Student: The target is transcription elongation factor 1 homolog.

Target sequence: MGKRKSSSKPPPKKARATLATTFTCLFCNHEKSVTVKVDKKAGVGTLNCNVCAQNFQCGANYLSAPIDIYSEWVDAAGK

Starting minibinder: SKREIIRLIKYLERRAKEILEDEEAKVARRLLRRARRRVKQAPSDGEAIEILKRYARIILEAFEDAPNADEIREIFEEALRELD

Modelled complex:
């Protein structure tokens, strides 16, 4: 089965391209320093700041996006 | 008042559905529902306003690269001006 479509694949219009996966750290305020990962299979979302080393973990489901994990952190930090 | 703030949040949910693709709209509306829950728990109208502003900023930053980012920003800013 040939999948030789190295350049024939049209770019799909994807909502995912419009959603950020990095965010401003709530503690050090460095922009785009917090990276969020969502493991929907494990049901866990994690985030870490690459500047001040803050981290956070919470539950995630098949609907969770990185911003959902970040919003959990905002609520937990009382911000 | 909190009732006005909750009404504004529901308005933002409807506008997000109109402006965003279905998947993105679901995300934005989910966050706005979180904001609404936080507003109901807020001890004062001032804190309720700050909660809405915080969630609006979160959403606007997450959608910064969207093709319609300026339109979403205007809608959120217009709704916030109604609080004043």
């Amino acid at each position: 089965m040939g999948k030789r479509k190295s350049s024939s694949k049209p770019p799909p219009k994807k909502a995912r391209a419009t959603l950020a996966t990095t965010f401003t750290c709530l503690f050090c305020n460095h922009e785009k320093s917090v990276t969020v990962k969502v493991d929907k299979k494990a049901g866990v979302g994690t985030l870490n700041c690459n500047v001040c080393a803050q981290n956070f973990q919470c539950g995630a489901n098949y609907l969770s996006a990185p911003i959902d994990i970040y919003s959990e952190w905002v609520d937990a930090a009382g911000k | 008042s909190k009732r006005e703030i909750i009404r504004l949040i529901k308005y933002l949910e409807r506008r997000a559905k109109e402006i965003l693709e279905d998947e993105e709209a679901k995300v934005a509306r989910r966050l706005l529902r979180r904001a609404r829950r936080r507003v109901k728990q807020a001890p004062s109208d001032g804190e309720a306003i700050e909660i809405l502003k915080r969630y609006a900023r979160i959403i606007l930053e997450a959608f910064e690269d969207a093709p319609n980012a300026d339109e979403i920003r205007e809608i959120f800013e217009e709704a916030l001006r109604e609080l004043d």

Tutor: All structures and binding effects discussed here are predicted, and none is measured.

Student: The first design makes the binder changes E61->Q and A62->G, in helix 3. What happens?

Tutor: E61 only grazes target A20 and T24, while A62 shares a backbone hydrogen bond with A20 and packs against target I67. The design ranks far better and becomes the incumbent. Q61 rests on target F23 and Y70 and hydrogen-bonds to T24 and Y70, and G62 keeps the backbone bond. An amide can both donate and accept hydrogen bonds, which may suit this site, but the credit cannot be divided between the changes.

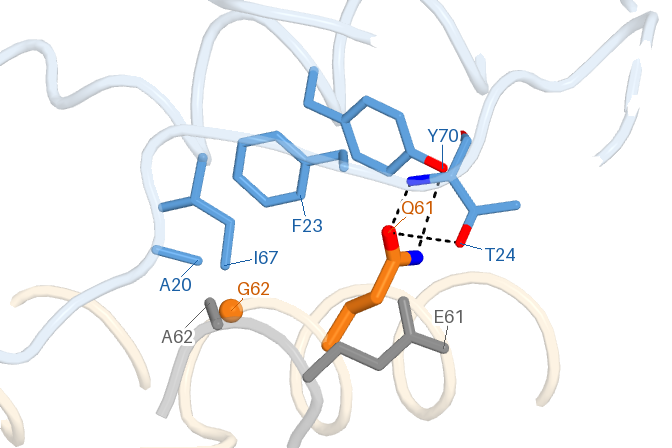
E61->Q and A62->G near target A20, F23, T24 and Y70, with old side chains gray, new ones orange and target residues blue. Here and below, any dashes link polar atoms that lie close in one sampled model; the text goes by what most predictions agree on, which may be fewer bonds.

Student: What about R30->E, in helix 2?

Tutor: R30 forms a salt bridge with target D68 and a hydrogen bond to the backbone of target L63. This design ranks worse. E30 finds no lasting partner, probably because a carboxylate can neither pair with aspartate nor donate that bond.

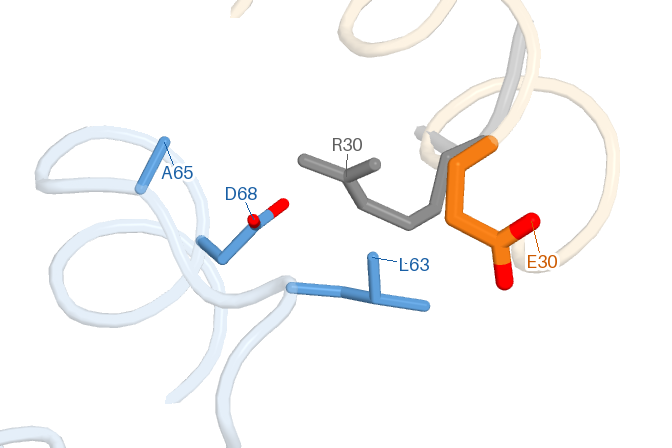
R30->E beside target L63, A65 and D68.

Student: And R30->E together with F63->R?

Tutor: Besides R30's polar links, this replaces binder F63, which lies against target L19 and I67. It ranks far worse, with no reliable placement on the target. Since R30->E alone costs less, a charge on that hydrophobic patch likely adds harm.

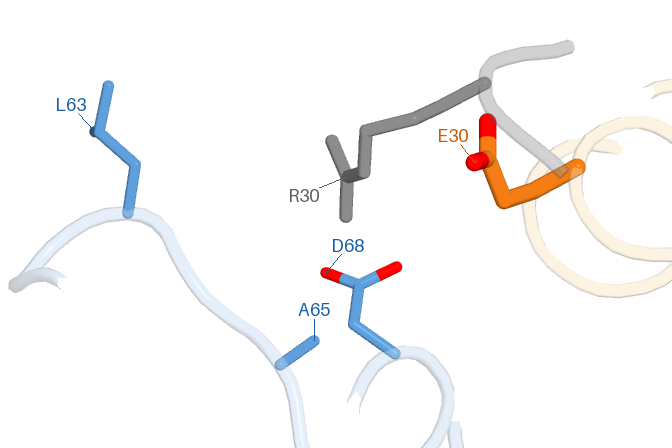
R30->E beside target L63 and D68.

Student: How does Q61->Y fare?

Tutor: Q61 packs against target F23 and Y70 and bonds to T24 and Y70. Tyrosine ranks lower. It lies against target A20, T22 and F23 and bonds to the T22 backbone, which apparently does not make up for the glutamine's hydrogen bonds.

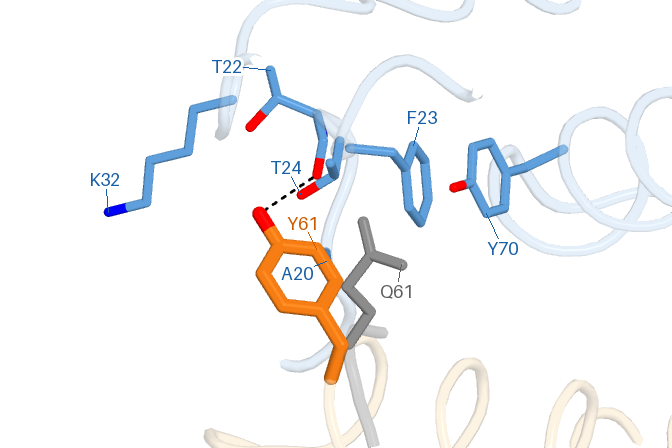
Q61->Y among target A20, T22, F23, T24 and Y70.

Student: Suppose we combine L31->K and D65->W?

Tutor: L31, in helix 2, sits against target I67, and the loop residue D65 brushes target T18. The pair ranks worse. K31 reaches target D68 and S71, and W65 covers target T18 and A20, but binder positions 31 and 63 both lose I67, and binder R34 loses its bond to S71. The new contacts may not repay those losses.

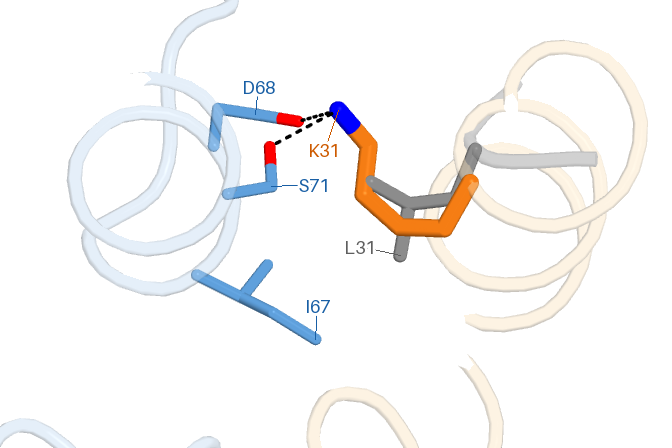
L31->K near target I67, D68 and S71.

Student: What does I58->M do?

Tutor: I58, in helix 3, nestles against target I67, Y70, S71 and V74. Methionine ranks better, giving a new incumbent. Its partners are the same, so the contacts leave the gain unexplained; perhaps a flexible, unbranched chain fits this mostly hydrophobic surface more comfortably.

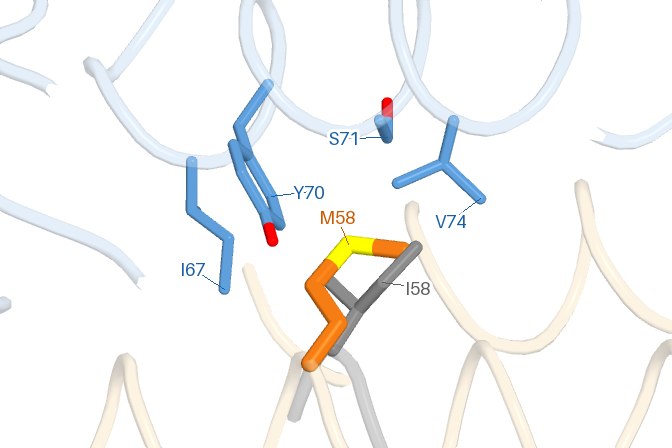
I58->M against target I67, Y70, S71 and V74.

Student: How about E24->L with V27->A?

Tutor: Both of these helix 2 residues lean on target L19. The design ranks lower. L24 keeps that contact, but A27 hardly reaches it, and binder R54 loses target V74. Alanine may be too short, though either change could be responsible.

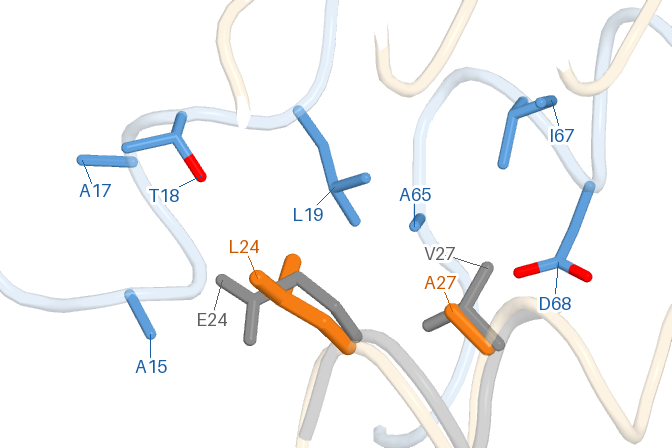
E24->L and V27->A around target T18, L19 and A65.

Student: And E24->K with R30->Q?

Tutor: E24 packs against target L19, and R30 holds target D68 and the L63 backbone. This ranks far worse, and no dependable bound arrangement emerges. Glutamine cannot form the salt bridge, which plausibly contributes, but neither change is isolated.

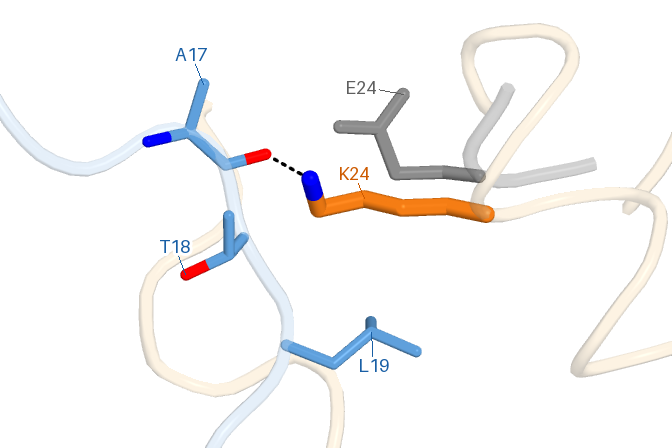
E24->K near target A17, T18 and L19.

Student: What comes of L32->V and R54->M?

Tutor: Binder L32, in helix 2, has no regular target partner, while R54, in helix 3, touches target V74. The design ranks higher and takes over as incumbent. V32 stays out of contact, M54 packs against target V74 and K79, and binder R34 settles against target S71. Methionine may suit the valine and the lysine's hydrocarbon stem without bringing a like charge, although V32 could help indirectly.

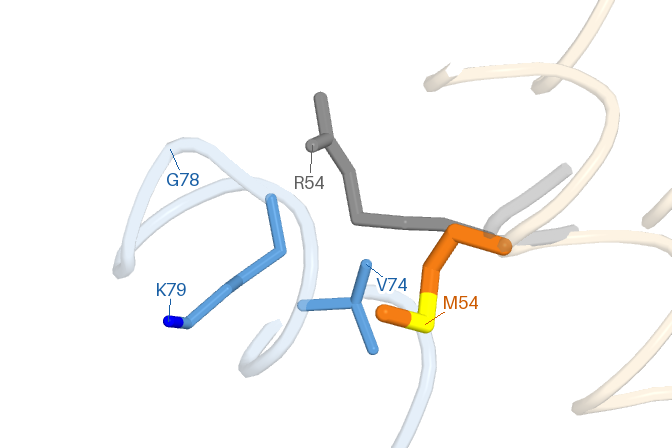
R54->M beside target V74, G78 and K79.

Student: What if E21->W accompanies R30->Q?

Tutor: E21, in a loop, forms a salt bridge with target K13, and R30 links to target D68 and L63. The result ranks worse. W21 lies against target P10 instead, and Q30 scarcely meets D68. Both positions give up a charge pairing, the likely cost.

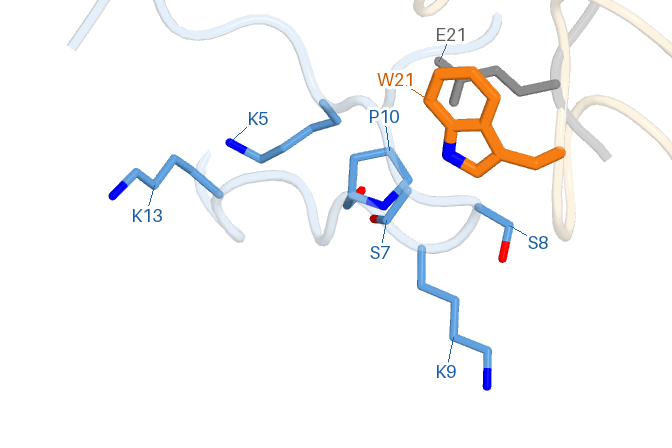
E21->W near target P10 and K13.

Student: Where does V27->F land?

Tutor: V27 is tucked against target L19 and A65. With phenylalanine, the design ranks far lower. The ring has the same partners, but binder E24 loses L19, suggesting that the extra bulk crowds a tight spot.

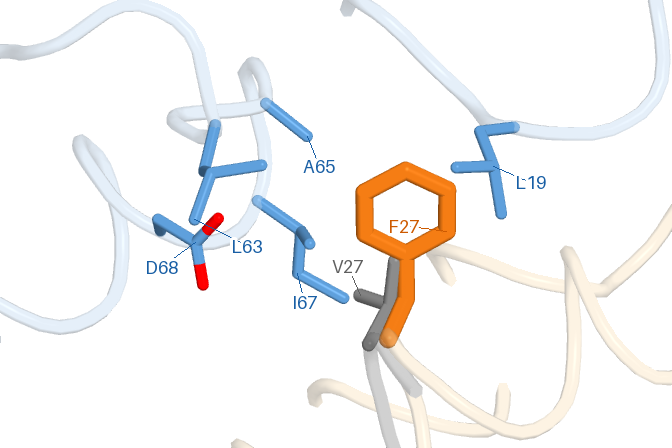
V27->F between target L19 and A65.

Student: And L31->Y with R38->E?

Tutor: L31 contacts target I67. R38, also in helix 2, pairs with target D75 and bonds to the backbone of target K79. Together they rank far worse. Y31 gains packing and hydrogen bonds around target I67, D68 and S71, but E38 loses hold of the target, and binder R30 and R34 each shed contacts. Charge reversal and crowding may both contribute.

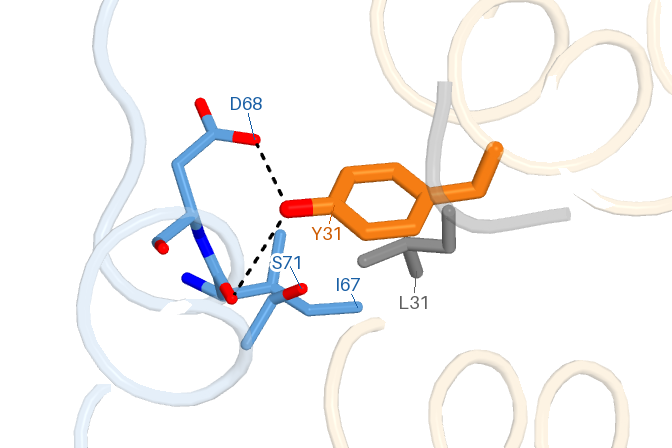
L31->Y against target I67, D68 and S71.

Student: Does E64->Q matter?

Tutor: This binder loop residue only skims target K32. The design ranks about the same, so the incumbent stays. Q64 has no persistent contact, and there was probably little to lose.

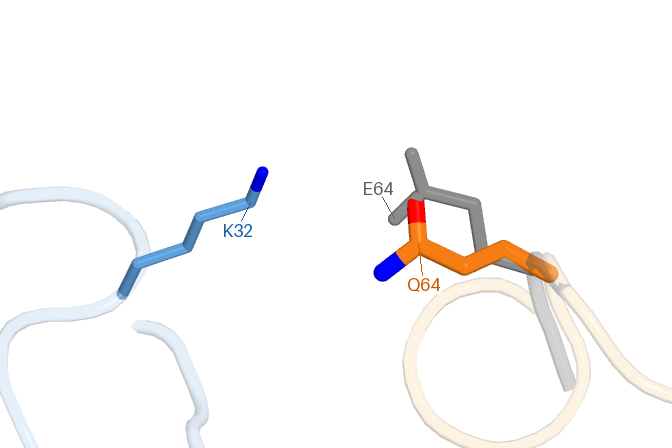
E64->Q near target K32.

Student: What about R34->E and I51->T?

Tutor: R34, in helix 2, bonds to target S71 and forms salt bridges with target E72 and D75; I51, in helix 3, grazes target K79. This combination ranks far lower. E34 puts negative charge beside E72, T51 makes no lasting contact, and binder R38 and Y55 lose hydrogen bonds. Repulsion is the likeliest cause, though the changes are not separated.

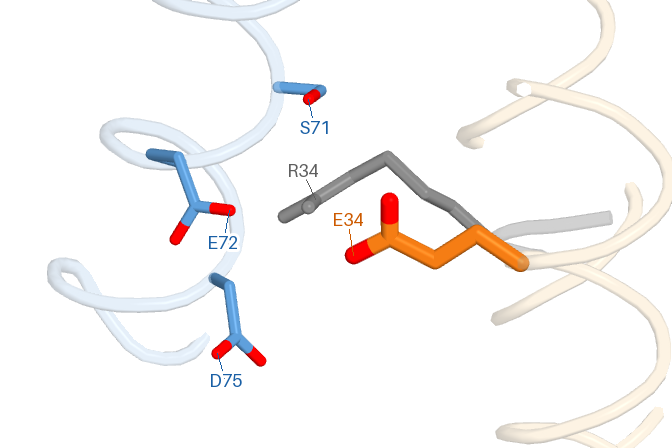
R34->E facing target S71, E72 and D75.

Student: And R38->M by itself?

Tutor: R38 lies along target D75, pairs with its charge and bonds to the K79 backbone. The design ranks far worse. M38 just brushes D75, and binder R34 no longer packs against target S71. A long side chain is apparently not enough without arginine's charge and hydrogen-bond donors.

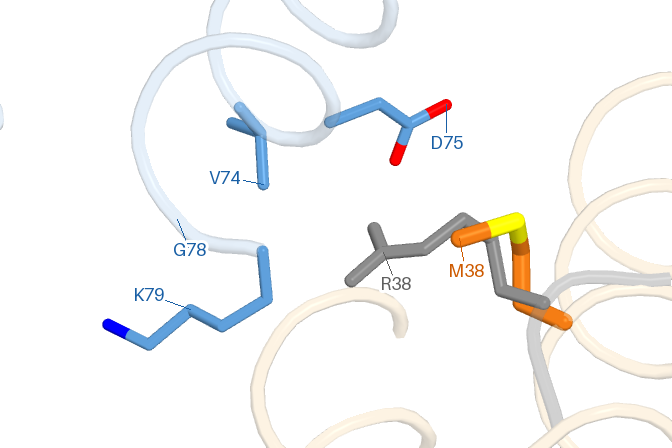
R38->M near target V74, D75 and K79.

Student: How do D65->N and N68->E compare?

Tutor: Both are in a binder loop, where D65 lightly touches target T18 and N68 has no consistent partner. The design ranks level with the incumbent, which stays. The contacts are unchanged, so these positions seem peripheral.

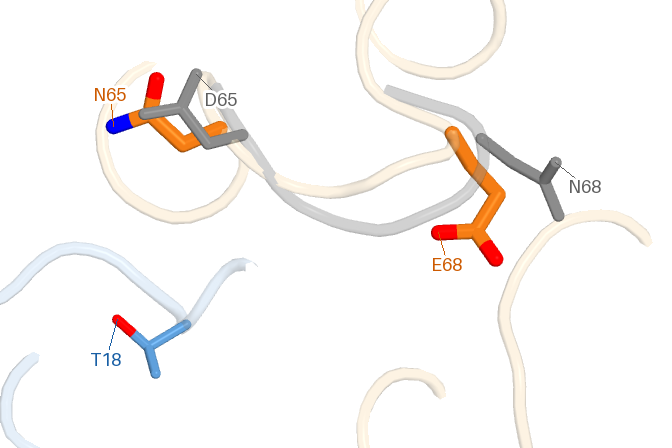
D65->N and N68->E, with target T18.

Student: What happens with F63->Y?

Tutor: In the incumbent, F63 rests on target L19. Tyrosine ranks about equally and is not carried forward. Its ring keeps that contact, and the hydroxyl appears to add nothing.

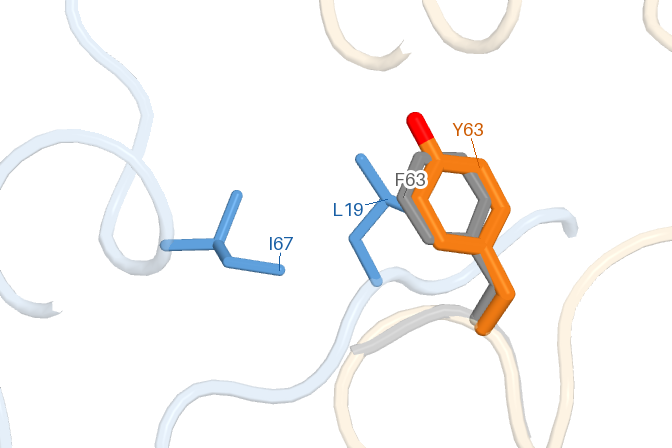
F63->Y beside target L19 and I67.

Student: And Y55->K with A66->L?

Tutor: Y55, in helix 3, packs against target S71 and bonds to target D75, while A66, in a loop, grazes target T18 and L19. The design ranks worse. K55 bonds to S71 and pairs with D75, and L66 packs against T18 and L19. However, binder R34 loses S71 and binder M58 loses target V74, so the gains may come at the expense of better contacts.

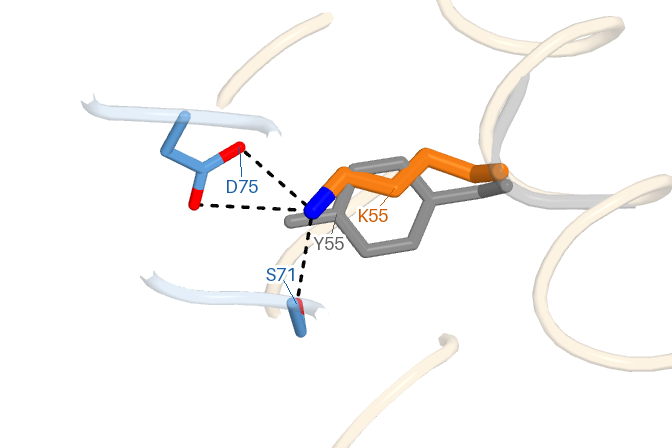
Y55->K near target S71 and D75.

Student: Which design is best overall?

Tutor: The one carrying L32->V, R54->M, I58->M, E61->Q and A62->G. It ranks far better than the start, and its interface is predicted with confidence.

Final sequence: SKREIIRLIKYLERRAKEILEDEEAKVARRLVRRARRRVKQAPSDGEAIEILKMYARMILQGFEDAPNADEIREIFEEALRELD

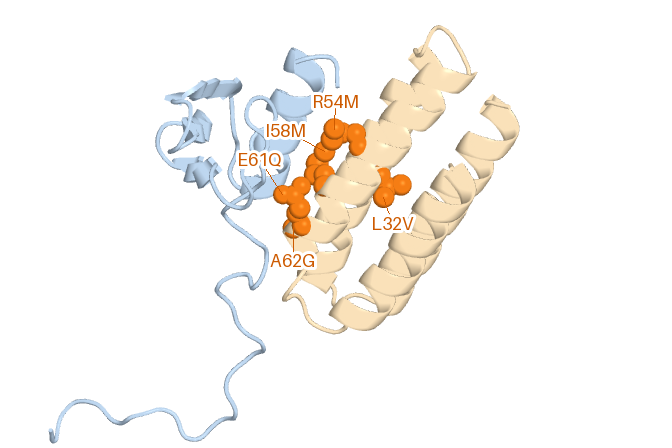
The final complex, with the target pale blue, the binder pale orange and the side chains that differ from the start as orange spheres.

Student: So what does this target want from a binder?

Tutor: The predictions favor arginines at binder positions 30, 34 and 38, facing the target's acidic D68, E72 and D75. Every design that replaces one ranks lower, with the cleanest evidence at 30 and 38. Binder Y55 adds a hydrogen bond to D75, and binder E21 pairs with target K13.

They also favor hydrophobic side chains of the right size: V27 and an aromatic ring at 63 against target L19, L31 against target I67, and M58 across target I67, Y70 and V74. M54, beside target V74 and K79, belongs to an improving pair of changes. So do Q61, which bonds to target T24, and G62, whose backbone meets target A20. Binder loop positions 64, 65 and 68 tolerate the polar swaps tried.

The predictions argue against acidic or neutral replacements for those arginines, a bulky ring at 27, tyrosine at 61 and probably a charge at 63. New contacts deserve caution when they displace those their neighbors already make.